Side-chain changes in a nanobody designed against a YozE SAM-like domain-containing protein

The target was a YozE SAM-like domain-containing protein from an unclassified Phenylobacterium.

Target sequence: MALTFRAYIKEAVVTDTPTGGFIADAKQDPGLPEAACWAELRDYLKTRRVGRQAIRDALYAWREFEVARGPEA

Starting nanobody, numbered sequentially along the chain: EVQLVESGGGVVQPGGSLRLSCVASRITLSNKTMAWYRQTPGNQRDWLATILPKGTAAYADSVKGRFTVSRDNAKNTVYLQMNSLRPEDTALYYCRDLMHDYWGQGTLVTVSS

Computed backbone of the complex, before any changes:
Amino acid sequence: MALTFRAYIKEAVVTDTPTGGFIADAKQDPGLPEAACWAELRDYLKTRRVGRQAIRDALYAWREFEVARGPEA
Amino acid sequence: EVQLVESGGGVVQPGGSLRLSCVASRITLSNKTMAWYRQTPGNQRDWLATILPKGTAAYADSVKGRFTVSRDNAKNTVYLQMNSLRPEDTALYYCRDLMHDYWGQGTLVTVSS
């Protein structure tokens, strides 16, 4: 069973950090894509007209997800 | 001092089973993403499995179908059930708090006839 981004977000803990803020928003976003790579998530966020800081916060959350799902192979 | 302590390693014949335990002190595991790794001499630690706070798990292809990670949050413990063991599974096995980079000292598993 492969770990997916939406499953990660569902179980992720919201911390009092900028990355935690993204995770909290992502949990409430019914349109959050089942992104297979960072580019897919980034492109989705660009369609939402988020700012540069929001993109950075999302990247840190994406990196946490990548660590959790293990190396690509 | 945060400590993760692995146990349950030992010597087992090929095809055998072992269950490893990882018990934490000074941190609560219930909200942590935890993982198992293994290491052979001269090599980097290899990721084996991840378990999310609510129990969703992911596995490396080399162990999928043979290994199962689980958690018992009431006991502050994460487990690795290893079935159908092979000689190439011989390694030092570690648990890890992925987001805080805490590691245990490891438990040795030897698969030999």

All structures and binding outcomes described here were computational predictions, and none was measured experimentally.

1. The first variant carried p.Thr50Ser in the binder's CDR2, where the threonine had rested against target Ala68 and hydrogen-bonded to its backbone. The change was predicted to impair binding, so the starting nanobody remained the working design. The variant could not be placed reliably on the target. Serine keeps the hydroxyl but lacks threonine's methyl group, which may have helped to steady this particular interface.

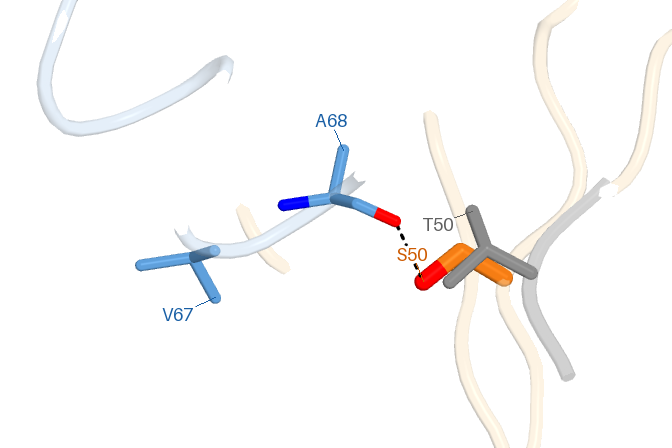
The p.Thr50Ser change beside target Val67 and Ala68, with the old side chain in gray, the new one in orange and target residues in blue. Here and below, any dashes link polar atoms that lie close in one sampled model; the text counts only contacts that most of the models share.

2. The change p.Pro53Ala replaced a CDR2 proline that only grazed target Glu11. It was predicted to diminish binding greatly and was discarded. No dependable pose emerged. So faint a contact hardly explains the loss, but proline restricts the backbone and may have held its CDR2 neighbors in position against Glu11.

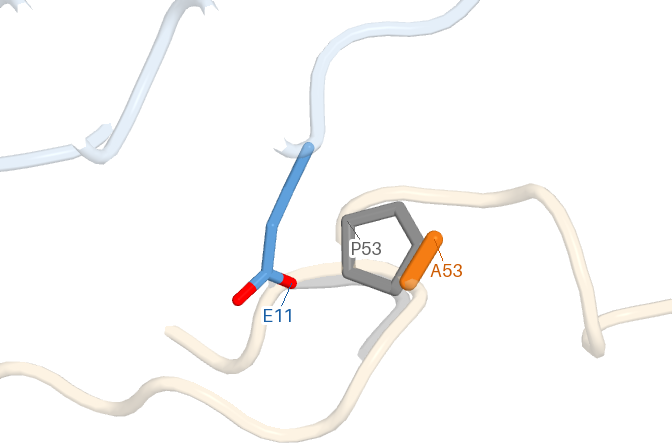
The p.Pro53Ala change with target Glu11.

3. This variant combined p.Asn31Ser in CDR1, p.Thr50Ser in CDR2 and p.Met99Asn in CDR3. On the target, Asn31 had brushed Val13, Thr50 had engaged Ala68, and Met99 had lain against Glu64. The combination was computed to be favorable and became the working design. Ser31 settled against Val13, Ser50 preserved the packing and backbone hydrogen bond at Ala68, and Asn99 lightly touched Tyr8. Since p.Thr50Ser had been unfavorable alone, the gain probably depended on one or both of its companions.

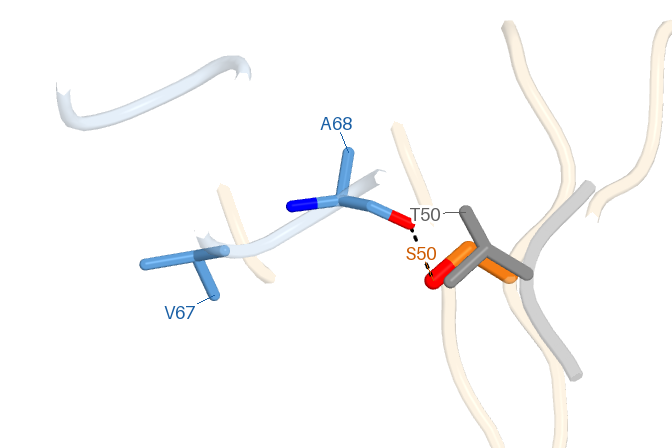
The p.Thr50Ser change with target Val67 and Ala68.

4. Next came p.Thr33Ser, p.Leu52Met and p.Pro53Lys. Binder Thr33 had been in marginal contact with target Tyr8 and Ala68, Leu52 had nestled among Leu3, Tyr8 and Glu11, and Pro53 now leaned on Glu11. Binding was predicted to be severely impaired, and the variant was dropped. Its position on the target was uncertain. Exchanging a branched leucine and a rigid proline for flexible chains could have loosened CDR2, although no single change could be blamed.

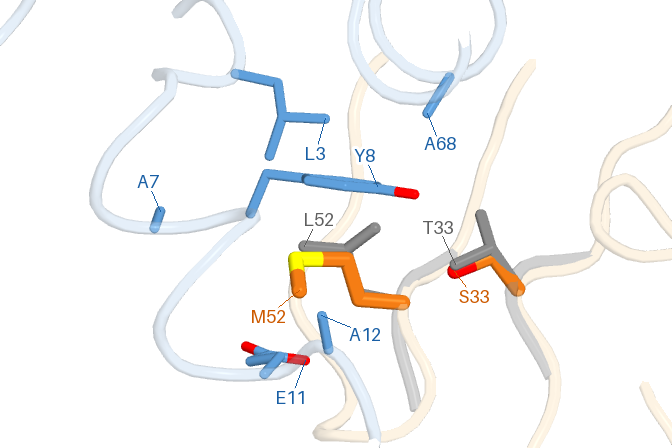
The p.Leu52Met and p.Thr33Ser changes laid onto the earlier design's pose, near target Leu3, Tyr8, Glu11 and Ala68.

5. The changes p.Lys32Pro and p.Lys54Leu removed lysines from CDR1 and CDR2. Lys32 had no lasting contact with the target, whereas Lys54 lay against target Glu11 and hydrogen-bonded to it through the backbone. The pair was predicted to boost binding and was carried forward. Leu54 kept both interactions, while Pro32 stayed out of steady contact. Binder Ser30 took over from Ser31 against target Val13, and Thr56 lost a backbone hydrogen bond to Glu11. These contacts did not clearly explain the gain, though proline may have stiffened CDR1 in a useful shape.

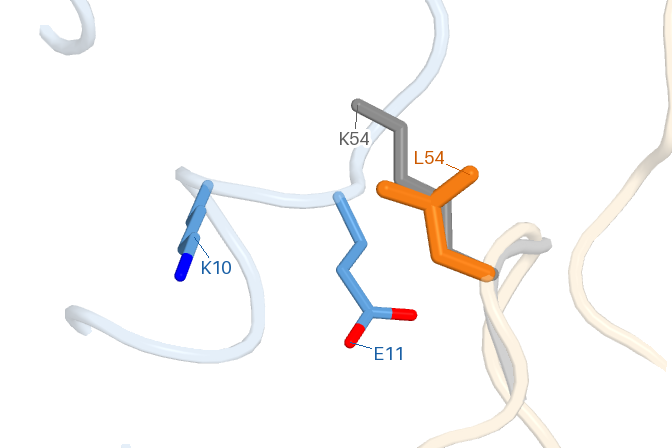
The p.Lys54Leu change with target Lys10 and Glu11.

6. Here p.Pro53Lys was tested alone, replacing a proline that now rested on both Glu11 and Val13 of the target. It was computed to be unfavorable and was not kept. Lys53 only skimmed those residues, and binder Ser30 lost its packing on Val13, although Thr56 regained its backbone hydrogen bond to Glu11. A positive charge near the glutamate apparently did not make up for the compact, rigid ring.

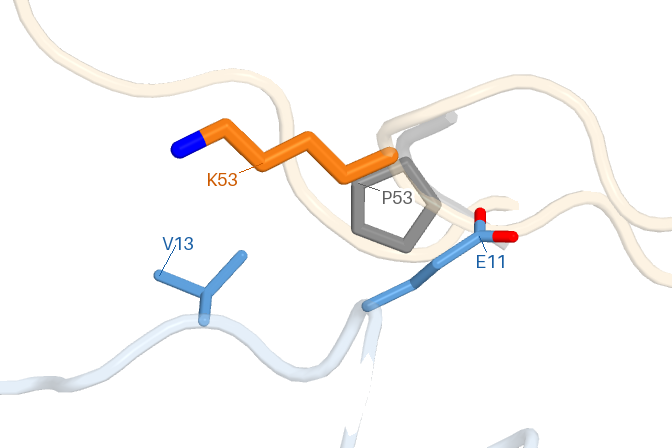
The p.Pro53Lys change with target Glu11 and Val13.

7. This variant joined p.Ser31Thr, p.Thr33Val and p.Leu54Gly. Ser31 had grazed target Val13, Thr33 had grazed Tyr8 and Ala68, and Leu54 had packed and hydrogen-bonded at Glu11. Predicted binding was essentially unchanged, and the working design stood. Thr31 and Val33 made the same faint contacts as their predecessors. Gly54 gave up the packing but retained the backbone bond, suggesting that the main chain mattered more than the side chain at this position.

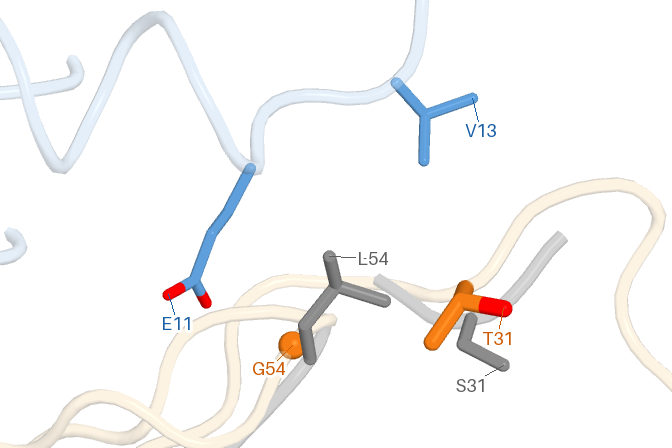
The p.Leu54Gly and p.Ser31Thr changes with target Glu11 and Val13.

8. The reversions p.Ser31Asn and p.Ser50Thr were combined with p.Pro53Asn. Ser31 had lightly met target Val13, Ser50 had held Ala68, and Pro53 had lain against Glu11 and Val13. Together the changes were predicted to diminish binding, and they were set aside. Each new residue reproduced the old contacts, and binder Ala58 even gained packing against target Leu3. The contacts therefore left the decline unexplained, though losing the proline's rigidity was one possibility.

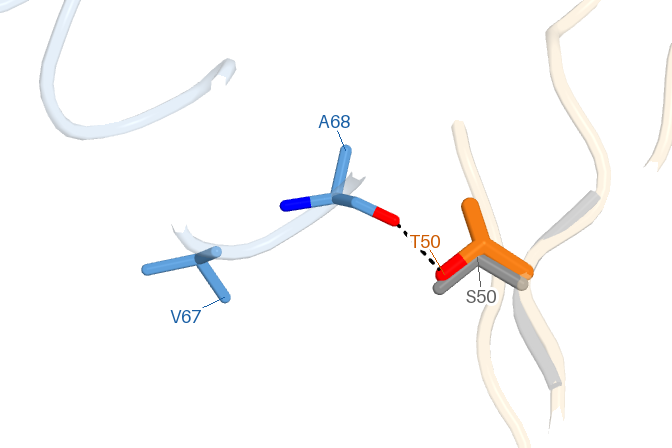
The p.Ser50Thr change with target Val67 and Ala68.

9. With p.Ser31Gln and p.Ser50Tyr, larger residues replaced the serine at the edge of target Val13 and the serine bonded to the backbone of Ala68. The result was computed to be strongly unfavorable and was rejected. No trustworthy complex was obtained. Tyrosine carries its hydroxyl at the end of a bulky ring and probably could not fit where serine approached the target helix, but the glutamine may also have contributed.

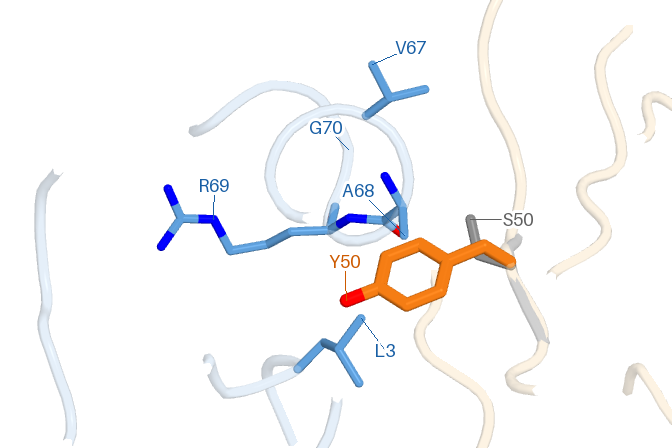
The p.Ser50Tyr change laid onto the earlier design's pose, near target Leu3, Val67, Ala68, Arg69 and Gly70.

10. The changes p.Pro53Ile, p.Thr56Leu and p.Ala58Leu all fell in CDR2. Pro53 had rested on target Glu11 and Val13, Thr56 had hydrogen-bonded to Glu11, and Ala58 had just reached Leu3 and Ala68. The set was predicted to impair binding heavily and was not adopted. The binder had no well-defined placement. Loss of the proline, loss of a hydroxyl able to partner Glu11, and crowding at position 58 were all plausible causes.

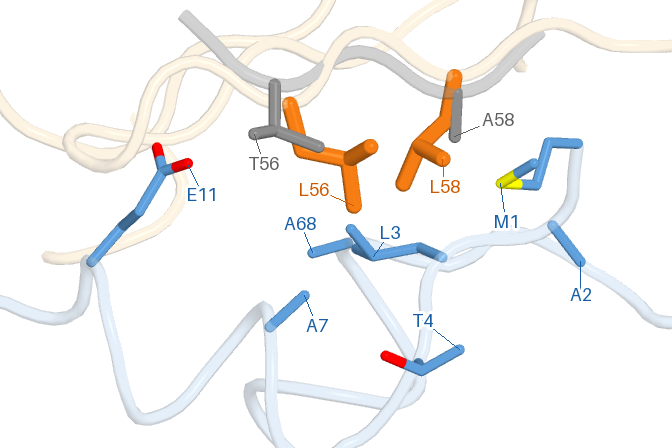
The p.Thr56Leu and p.Ala58Leu changes laid onto the earlier design's pose, near target Met1, Leu3, Ala7, Glu11 and Ala68.

11. In CDR3, p.Leu98Ile altered a residue that lay against Val67 and Ala68 on a target helix. This change was predicted to improve binding and entered the working design. Ile98 kept those contacts and also reached Glu64, while binder Asn99 gained a hydrogen bond to target Tyr8 and Ala58 packed against Leu3. Isoleucine matches leucine in size but branches nearer the backbone, a shape that seemingly fitted the helix better and helped to position the adjacent asparagine.

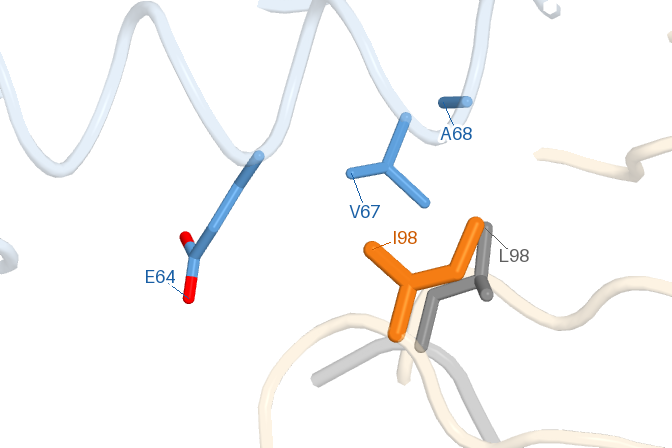
The p.Leu98Ile change with target Glu64, Val67 and Ala68.

12. The change p.Ile98Ala then shortened the side chain spanning target Glu64, Val67 and Ala68. A large loss of binding was predicted, and isoleucine was retained. Ala98 reached only Val67, and the hydrogen bond from binder Asn99 to target Tyr8 disappeared. Binder Thr33 and Arg96 picked up packing against Ala68 and Val67, respectively, but this apparently could not replace a substantial hydrophobic side chain on the helix.

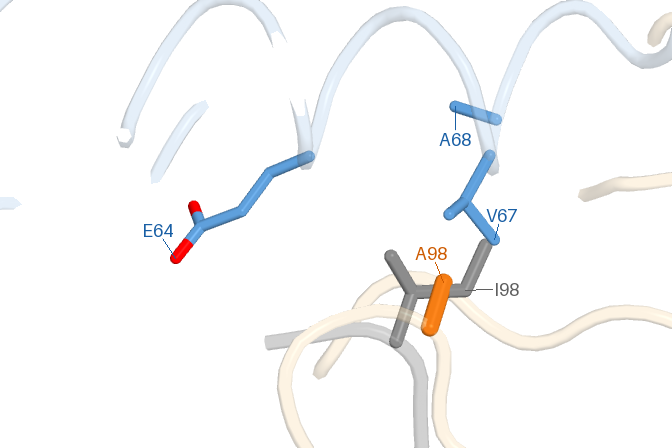
The p.Ile98Ala change with target Glu64, Val67 and Ala68.

13. This variant paired p.Ser50Asn with p.Leu54Glu, at positions that had packed and hydrogen-bonded against target Ala68 and Glu11, respectively. It was computed to be highly unfavorable and went no further. Its binding geometry remained unresolved. Asparagine may have been too large for the close approach to Ala68, and Glu54 may have been repelled by the like charge of Glu11; the two effects could not be separated.

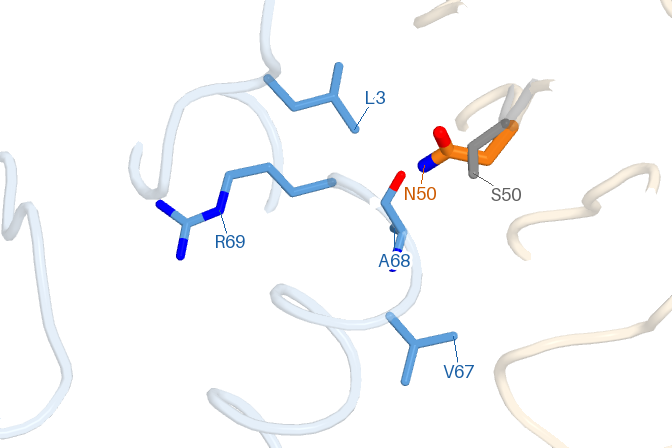
The p.Ser50Asn change laid onto the earlier design's pose, near target Leu3, Val67, Ala68 and Arg69.

14. The changes p.Ser50Thr and p.Leu52Ala affected the serine at target Ala68 and the leucine among Leu3, Tyr8 and Glu11. They were predicted to diminish binding sharply, so the working design was kept. No convincing pose was found. Threonine had been compatible with the interface in earlier designs, making the hydrophobic bulk lost at position 52 the likelier cause, though it was not tested alone.

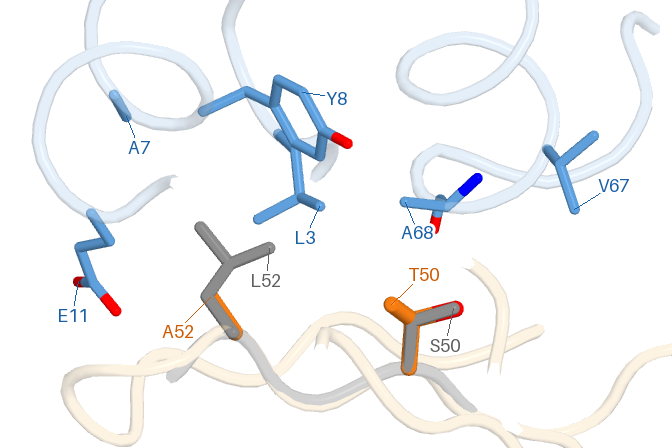
The p.Leu52Ala and p.Ser50Thr changes laid onto the earlier design's pose, near target Leu3, Tyr8, Glu11, Val67 and Ala68.

15. The change p.Leu54Arg put a positive charge where leucine had lain against target Glu11 and bonded to it through the backbone. Its predicted effect on binding was neutral, and leucine stayed. Arg54 preserved both interactions but formed no salt bridge. As with glycine, this suggested that the position contributed chiefly through its main chain.

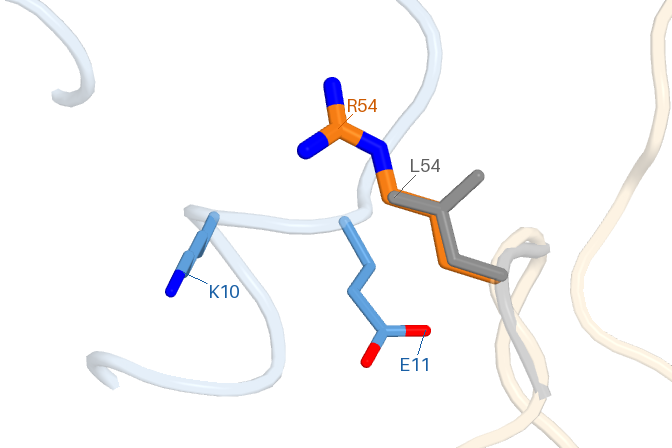
The p.Leu54Arg change with target Lys10 and Glu11.

16. Another variant brought together p.Pro32Leu, p.Leu54Gly and p.Ile98Leu. Pro32 had made no persistent target contact, Leu54 had engaged target Glu11, and Ile98 had covered Glu64, Val67 and Ala68. The combination was predicted to impair binding and was discarded. Leu32 also lacked steady contact, Gly54 kept only the backbone bond, and Ser31 replaced Ser30 against target Val13. Leu98 no longer packed against Glu64, and Asn99 lost its bond to Tyr8. This mirrored variant 11 and pointed to position 98, although the other changes may have added to the loss.

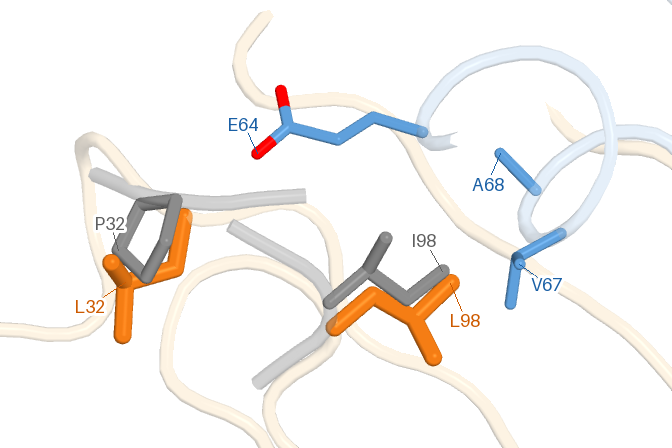
The p.Ile98Leu and p.Pro32Leu changes, with target Glu64, Val67 and Ala68.

17. The changes p.Leu52Phe and p.Asn99Asp replaced the leucine seated among target Leu3, Tyr8 and Glu11 and the asparagine hydrogen-bonded to Tyr8 and Glu64. This pairing was computed to be very unfavorable and was rejected. The variant could not be positioned with any certainty. Phenylalanine may have overfilled the leucine's site, while aspartate would exchange a hydrogen-bond donor for a negative charge beside Glu64. Either might have been enough.

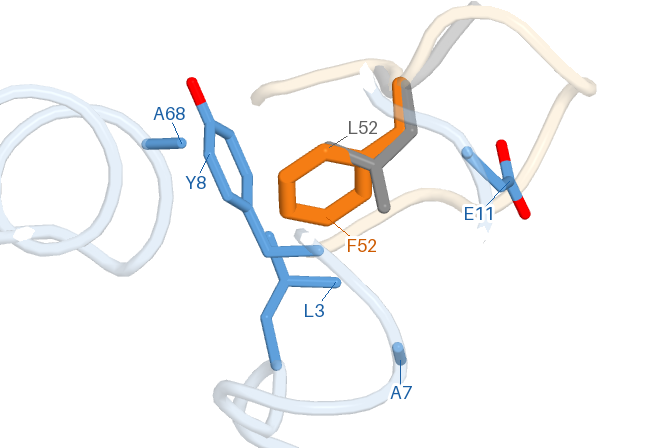
The p.Leu52Phe change laid onto the earlier design's pose, near target Leu3, Ala7, Tyr8, Glu11 and Ala68.

18. In the variant with p.Thr33Ser and p.Asn99Arg, the outgoing threonine had packed against target Tyr8, and the asparagine had bonded to Tyr8 and Glu64. The pair was predicted to diminish binding and was not retained. Arg99 packed against Glu64, formed a salt bridge with it, and hydrogen-bonded to target Thr15 and the backbone of Val13. However, Ser33 made no steady contact, and binder Ala58 lost its packing on Leu3. Neither new residue engaged Tyr8, which may have outweighed the added polar interactions.

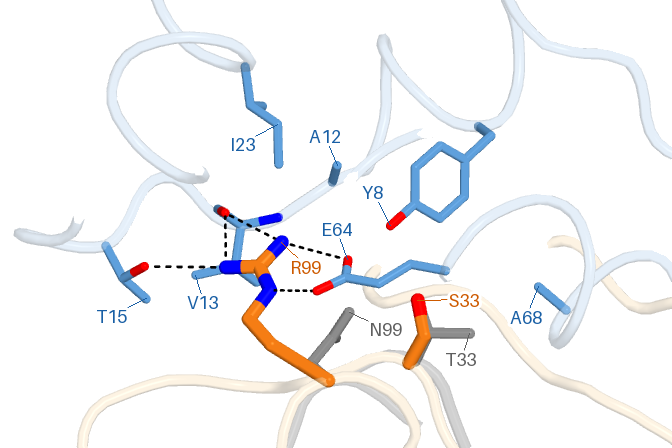
The p.Asn99Arg and p.Thr33Ser changes with target Tyr8, Val13, Thr15, Glu64 and Ala68.

The best design overall was variant 11, carrying p.Asn31Ser, p.Lys32Pro, p.Thr50Ser, p.Lys54Leu, p.Leu98Ile and p.Met99Asn. It was predicted to bind far better than the starting nanobody, and its interface was modelled with confidence.

Its sequence was: EVQLVESGGGVVQPGGSLRLSCVASRITLSSPTMAWYRQTPGNQRDWLASILPLGTAAYADSVKGRFTVSRDNAKNTVYLQMNSLRPEDTALYYCRDINHDYWGQGTLVTVSS

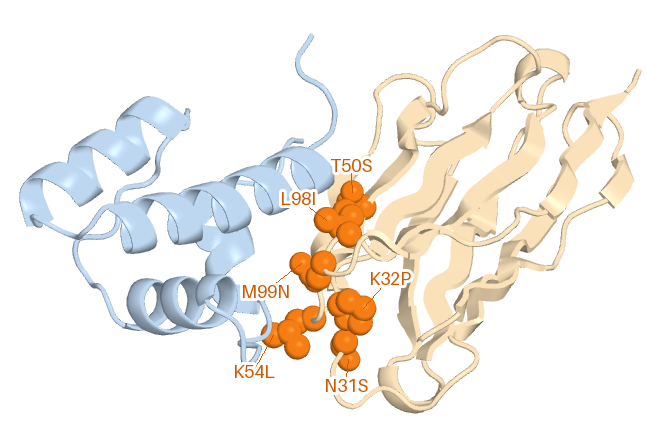
The whole final complex, with the target in pale blue, the binder in pale orange and side chains that differ from the start as orange spheres.

The predictions favored a binder that fitted closely against the target's helical residues Tyr8, Glu11, Glu64, Val67 and Ala68. In CDR2, this meant a small hydroxyl-bearing residue at 50 for the Ala68 backbone, leucine at 52 among Leu3, Tyr8 and Glu11, and a rigid proline at 53. Target Glu11 was held by the backbone of binder positions 54 and 55 and by Thr56, with leucine, arginine or glycine apparently acceptable at 54. In CDR3, the predictions favored isoleucine at 98 across Glu64, Val67 and Ala68, beside a neutral asparagine at 99 linking Tyr8 and Glu64. Binder Ser30 on Val13, Thr33 on Tyr8, Ala58 on Leu3, and framework Trp47 on Arg69, Gly70 and Pro71 completed the interface.

The clearest things to avoid, supported by single changes, were replacing Pro53 and shrinking Ile98. On the weaker evidence of combined changes, the predictions also disfavored residues larger than threonine at 50, substitutes for Leu52, leucines at 56 and 58, and acidic side chains facing target Glu11 or Glu64. Positive charges placed near those glutamates brought no predicted gain in the variants tested.